# Designing a minibinder against a Selenomonas universal stress protein

The target is a universal stress family protein from Selenomonas, possibly a single domain of it.

Target sequence: MMDFKDSEIRRILVPYDGSEQAQQAVRQAAHIARLQGATLMLLSVVDLNAEVAAFERVSMDGYDPAALKEGAYKELAKILREVPADIRTNSVVELGSPAEVIVETADDEGYDLVVMGSRGLGRLTGFLMGSVSQYVLQHVHCPVMVVR

The starting binder has 74 residues: KITEKQKKEIEAFIDAYEDNPVIQNPDIRETFLKILITMYKKLKREGKLTPEIFAEKADKFLKFAIKKAEEKAQ

Predicted starting complex, target first:
Amino acid sequence: MMDFKDSEIRRILVPYDGSEQAQQAVRQAAHIARLQGATLMLLSVVDLNAEVAAFERVSMDGYDPAALKEGAYKELAKILREVPADIRTNSVVELGSPAEVIVETADDEGYDLVVMGSRGLGRLTGFLMGSVSQYVLQHVHCPVMVVR
Amino acid sequence: KITEKQKKEIEAFIDAYEDNPVIQNPDIRETFLKILITMYKKLKREGKLTPEIFAEKADKFLKFAIKKAEEKAQ
């Protein structure tokens, strides 16, 4: 007899970068969360390799390293307003390599499902998966739903 | 990945400012540390890592970043 309780989905991680596919991932994760009584965690990762590269090319008057998370929090706030209030939803902004941070968060904090877009803001045309989603699929220890 | 010894060497650049209120904010300190580690790793990948080059980049970044944060707090 198969024990279905060990496959319960209680905590869902949704990597979020503001892209259309990430927005769809939030919508699909919210639907699953409602059906399962699960909670959502929206995770935005500020890509520090991109930030370092930008700083090294020019020192910009608008650049504020102490406030790198502010833009990501603003993007999260926008999508959080679209999530139905009956779904328990949290959000967090992290700094680092998106692929590594997503896998570490999912595994170390015990998420039961990752729902993510197949591509991010630096999109590839057509059916190609981005490097972040490929890395997550290969390394994370819970199920992954990839939204196209 | 950096070693624990390398991480401590990088932290020493930040700890030169340990009395500065910007650095005493643990969220800001952590952000700056992660940026410096990212710079260190990038130099290593590019084959450009020397103590002199890293020190120059770390000092330039920290002076800029601390000054920017101080201006915003006023």

The target site combines a helical surface (L48 to E56), a loop (M60 to A67), the following helix and a strand around L95. The binder meets it with helices 2 and 3. All structures and binding effects here come from computation, not experiment. Substitutions always refer to the binder.

## 1. Q6E + T38Y + F64H

Q6 has no stable target contact, T38 rests against target L48, N49 and V52, and F64 against F55, Y63 and P65. The variant is predicted to bind more weakly than the starting design. Y38 adds a hydrogen bond to N49, while H64 bonds to the Y63 backbone but leaves P65. These contacts do not clearly explain the decline.

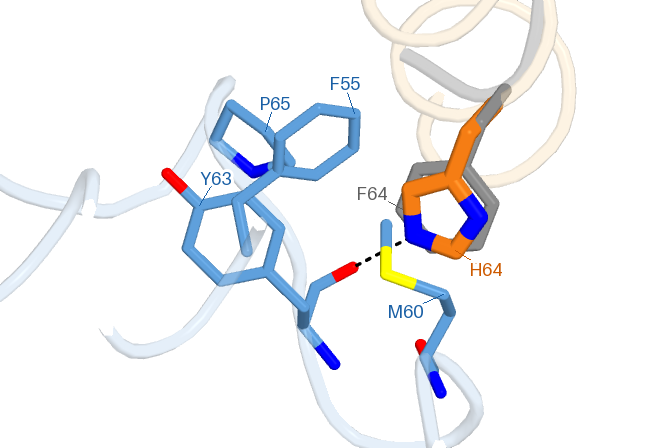
F64H near target F55, M60, Y63 and P65, with the old side chain gray, the new one orange and target residues blue. The close-ups each come from a single predicted structure, whose polar contacts are dashed; the text counts only contacts that most of the models share.

## 2. T38S + R45E

T38 contacts target L48, N49 and V52, and R45 grazes N49. This pair scores far below the starting design. S38 hydrogen-bonds to N49 but loses V52, and E45 makes no lasting contact. Less nonpolar cover and extra negative charge near an acidic site may both contribute.

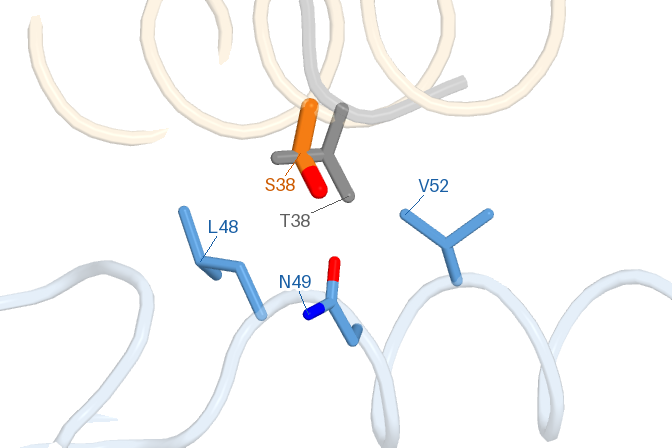
T38S beside target L48, N49 and V52.

## 3. K68Y + K72H

K68 hydrogen-bonds to the target's D61 backbone and lies against Y63 and D64, while K72 forms salt bridges with D64 and E70. Replacing both is predicted to be harmful. Y68 keeps only the packing, and H72 loses contact, suggesting that the lysines' polar interactions matter.

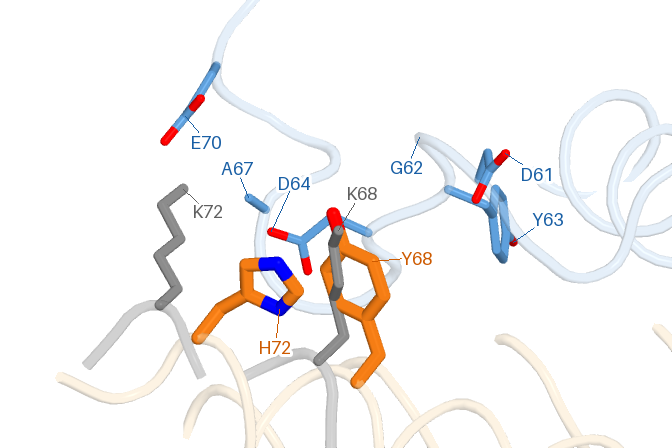
K68Y and K72H with target D61, Y63, D64 and E70.

## 4. T31A + F32M + M39P

T31 touches target L95, F32 covers P65 and A66, and M39 meets V52 and F55. Predicted binding is far weaker, and no reliable complex emerges. Proline may disrupt helix 2, though the other substitutions also alter packing residues.

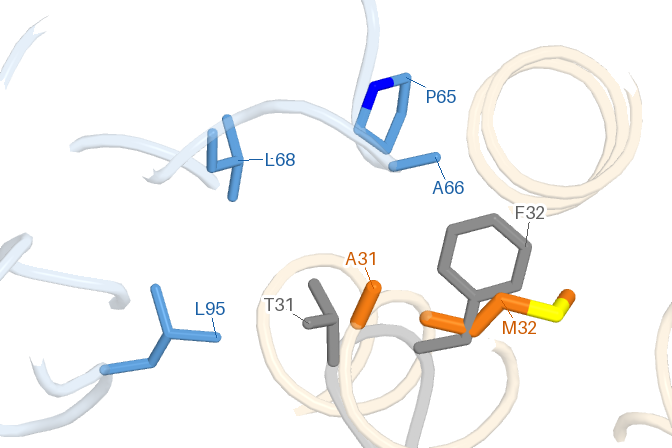
T31A and F32M, overlaid on the earlier design's pose, near target P65, A66 and L95.

## 5. T31M + F32Y + K68I

T31 sits on target L95, F32 on P65 and A66, and K68 along D61, Y63 and D64. The variant scores below the starting design. M31 extends to P65 and A66, but Y32 only brushes P65, and I68 cannot form lysine's hydrogen bond. Binder I28 and I35 also lose contacts, so the fit probably loosens.

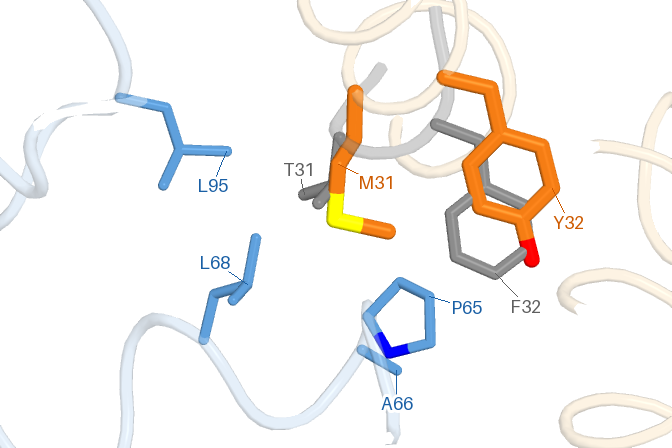
T31M and F32Y among target P65, A66, L68 and L95.

## 6. F32M + T38S + K42G

F32 contacts target P65 and A66, T38 the patch around L48, and K42 forms a salt bridge with E56. The combination is predicted to be very harmful, leaving the binder's placement uncertain. Three contact side chains shrink at once, and glycine may also destabilize the helix.

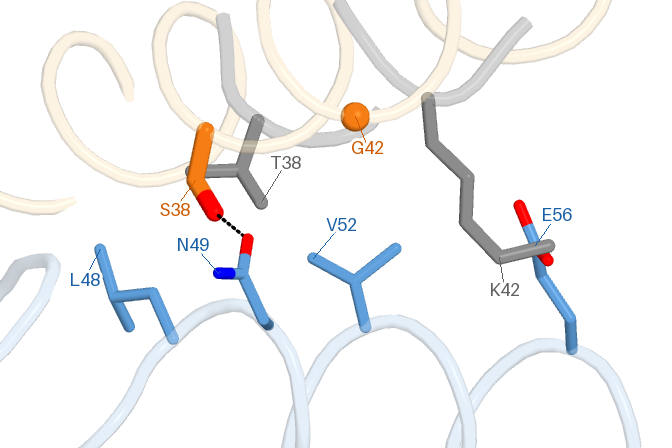
T38S and K42G with target L48, N49, V52 and E56.

## 7. F32Y + K72R

F32 lies over target P65 and A66, and K72 pairs with D64 and E70. These substitutions are predicted to be harmless, scoring about level with the starting design, which is retained. Y32 keeps both contacts and R72 keeps the E70 salt bridge. Preserving the ring and the charge seems sufficient here.

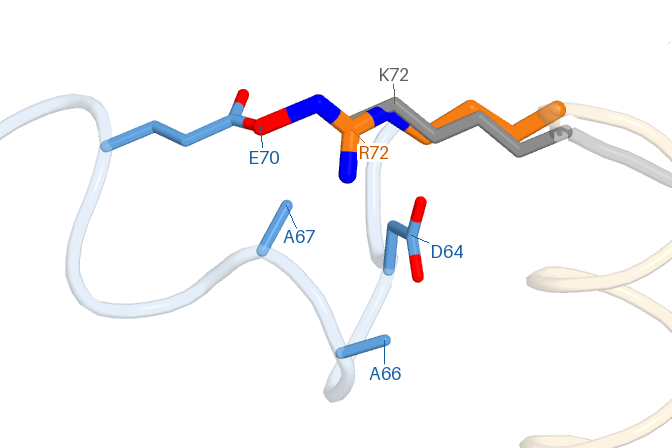
K72R near target D64 and E70.

## 8. K42N + A65M + K68R

K42 pairs with target E56, A65 touches P65, and K68 bonds to the D61 backbone. The result scores far below the starting design, with no dependable binding arrangement. Methionine may crowd the target loop, but its effect cannot be separated from the lysine replacements.

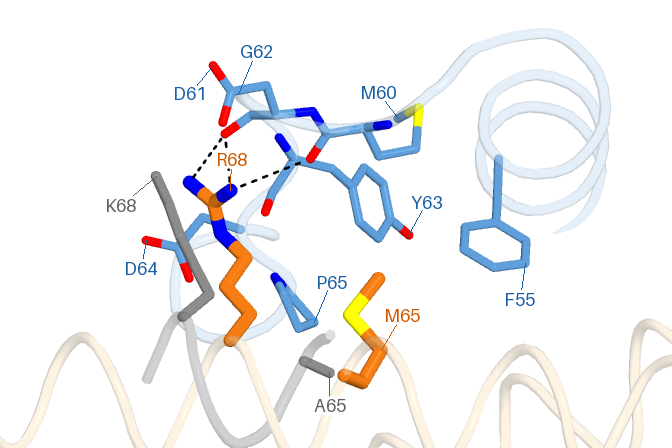
A65M and K68R beside target D61, Y63, D64 and P65.

## 9. F64L + A65L + K72S

F64 meets target F55, Y63 and P65, A65 also meets P65, and K72 bridges D64 and E70. This variant is predicted to bind more weakly. L64 contacts F55 and M60, L65 reaches F55 as well as P65, and S72 hydrogen-bonds to D64. Losing the salt bridges and binder F61's contact with P65 may outweigh these gains.

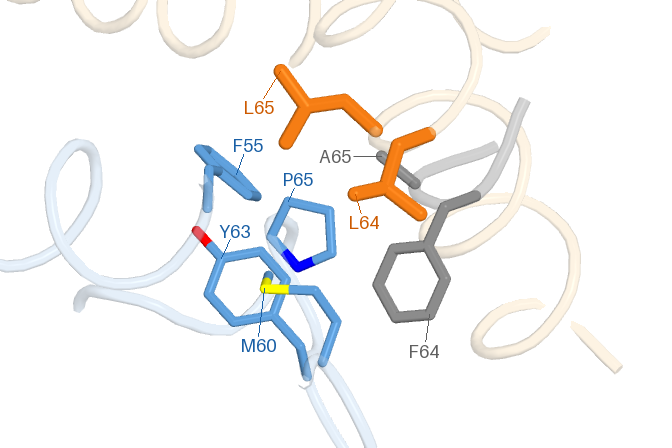
F64L and A65L with target F55, M60, Y63 and P65.

## 10. T31I + K42F + F64H

T31 touches target L95, K42 pairs with E56, and F64 rests on F55, Y63 and P65. The variant is predicted to bind more tightly and becomes the best design so far, carrying all three substitutions forward.

I31 offers L95 a more hydrophobic partner. F42 spreads across V52, A53 and E56, while binder K57 takes over the E56 salt bridge. H64 hydrogen-bonds to the M60 and Y63 backbones. Broader nonpolar packing with charge pairing preserved is a plausible explanation, though no substitution is isolated, and F64H also appeared in the lower-scoring variant 1.

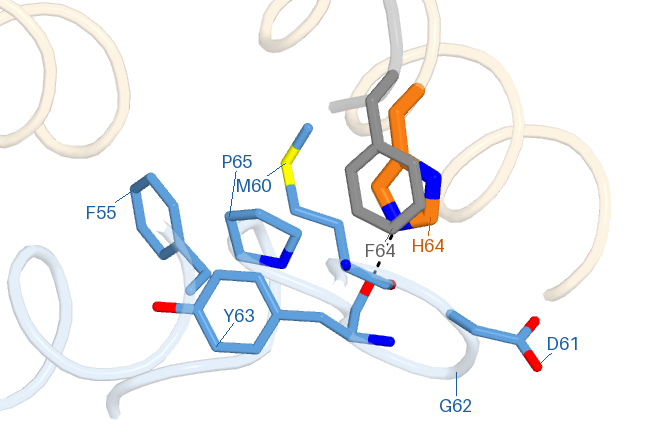
F64H beside target F55, M60, Y63 and P65.

## 11. I14L + T38Y

I14 has no stable target contact, and T38 lies against target L48, N49 and V52. The pair scores above the best design so far, and both are kept. Y38 retains L48 and N49, reaches G96 and hydrogen-bonds to the S97 backbone. That reach probably helps, although L14 could act through the binder's fold. In variant 1, Y38 made neither new contact, so its value may depend on the surrounding design.

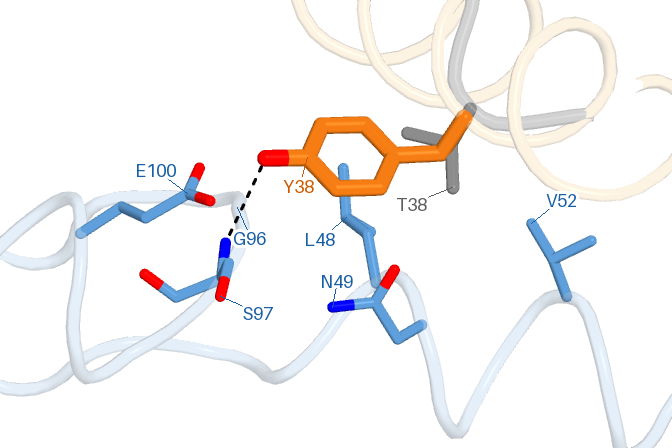
T38Y with target L48, N49, G96 and S97.

## 12. F42M + R45D + A65M

F42 covers target V52, A53 and E56, R45 skims N49, and A65 touches P65. Much weaker binding is predicted, without a trustworthy pose. Losing the ring, reversing a charge and enlarging position 65 could each contribute.

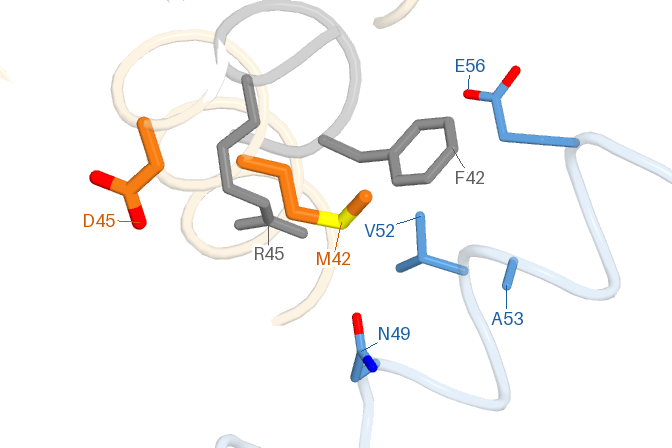
F42M and R45D near target N49, V52, A53 and E56.

## 13. M39L + R45H + A65I

M39 originally contacts target V52 and F55, R45 lightly touches N49, and A65 meets P65. The variant scores far below the best design so far. L39 touches only V52, H45 loses contact, and I65 stays on P65. Binder F32, I35 and K68 each lose a contact too, suggesting that the branched replacements disturb how the helices sit.

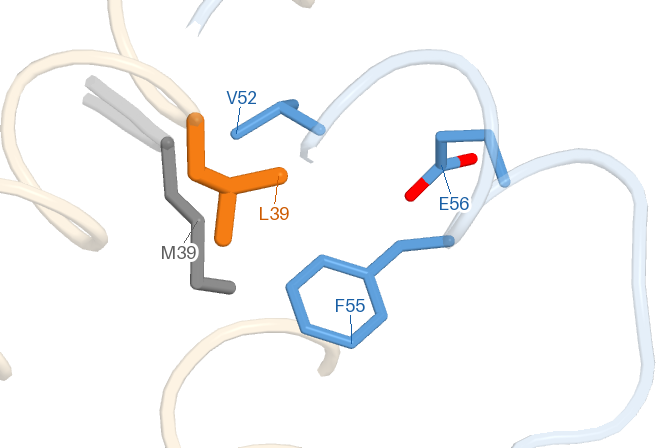
M39L beside target V52, F55 and E56.

## 14. F42D + K68E

F42 lies across target V52, A53 and E56, and K68 now rests against G62 and D64. The substitutions are predicted to be strongly harmful. D42 loses contact, E68 sits close to the like-charged D61, and binder Y38 leaves G96 and S97. Lost packing and charge repulsion are likely causes.

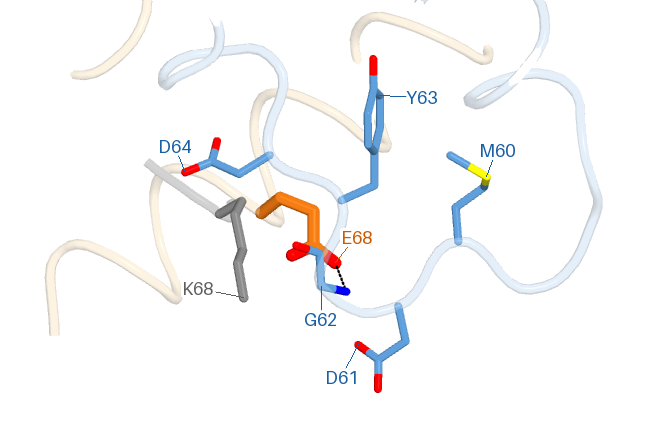
E68 from the K68E substitution with target D61, G62, Y63 and D64.

## 15. E18K + I35Y

E18, in a binder loop, has no stable target contact, and I35 touches target F55. The pair is predicted to be helpful, and both join the best design so far. Y35 nestles among E51, V52, Y63 and L68, hydrogen-bonding to the E51 backbone and to Y63. Its ring and hydroxyl appear to suit this partly polar pocket. K18 makes no contact but could improve overall charge complementarity.

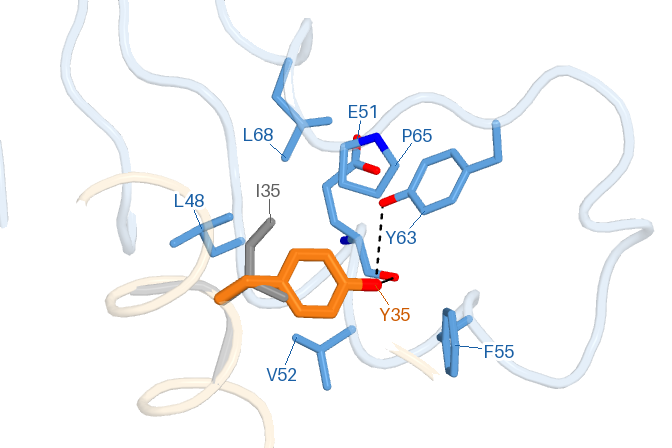
I35Y among target E51, V52, F55, Y63 and L68.

## 16. Y38D + K57R

Y38 contacts target L48, N49, V52 and G96 and bonds to the S97 backbone, while K57 pairs with E56. The variant is predicted to bind far more weakly, and its pose is unresolved. Arginine preserves the charge, so the likelier cause is placing a short acid on a largely nonpolar patch.

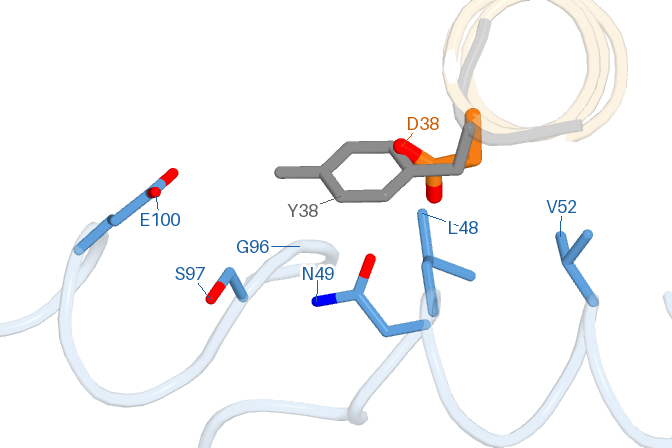
Y38D, overlaid on the earlier design's pose, near target L48, V52, G96 and S97.

## 17. K34R + R45N

K34 pairs with target E94 and touches L95, and R45 now hydrogen-bonds to N49. This variant scores below the best design so far. R34 keeps L95 but loses the salt bridge, N45 makes no stable contact, and binder Y35 loses its bond to Y63. These missing polar links probably explain the drop.

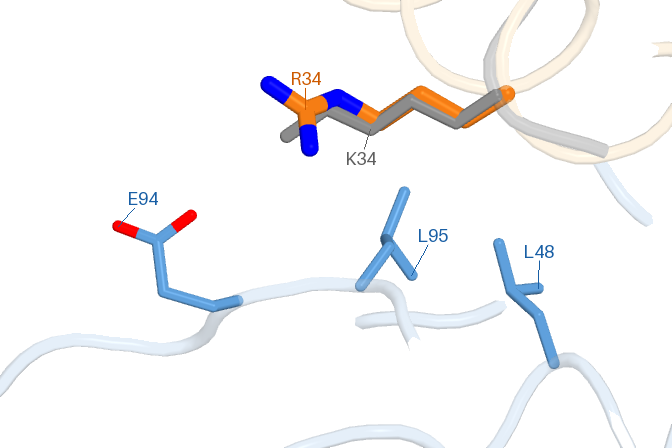
K34R beside target L48, E94 and L95.

## What this target wants from a binder

The best design overall is variant 15, combining I14L + E18K + T31I + I35Y + T38Y + K42F + F64H. It is predicted to bind far more tightly than the starting design, with a confidently modelled interface.

Final sequence: KITEKQKKEIEAFLDAYKDNPVIQNPDIREIFLKYLIYMYKFLKREGKLTPEIFAEKADKFLKHAIKKAEEKAQ

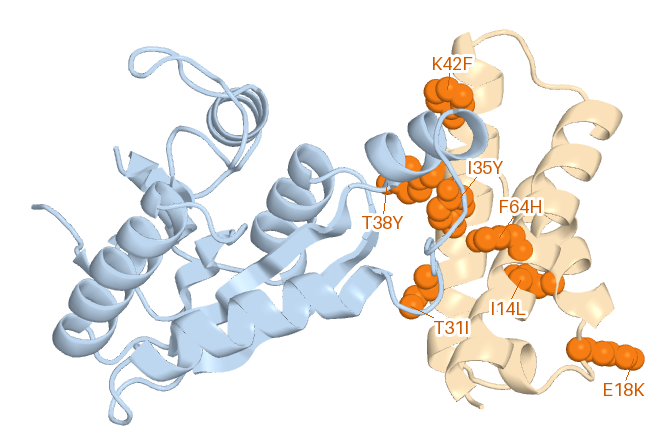
The final complex, with the target pale blue, the binder pale orange and side chains that differ from the start as orange spheres.

The predictions favor large, mostly aromatic side chains along binder helix 2: isoleucine at 31 against target L95, a ring at 32 over P65 and A66, and phenylalanine at 42 over V52 and A53. Tyrosines at 35 and 38 combine packing with hydrogen bonds to the target backbone. On helix 3, F61 covers target F55 and P65, H64 bonds to the loop backbone, and a small residue seems preferable at 65.

Around this core, the predictions favor positive side chains: binder K34 for target E94, K57 and K60 for E56, K68 beside D64, and K72 for D64 and E70, with R45 bonding to N49. They disfavor acids at 38, 42, 45 and 68, bulk at 65, and proline or glycine within helix 2. Because every variant changes several residues, each preference remains an inference.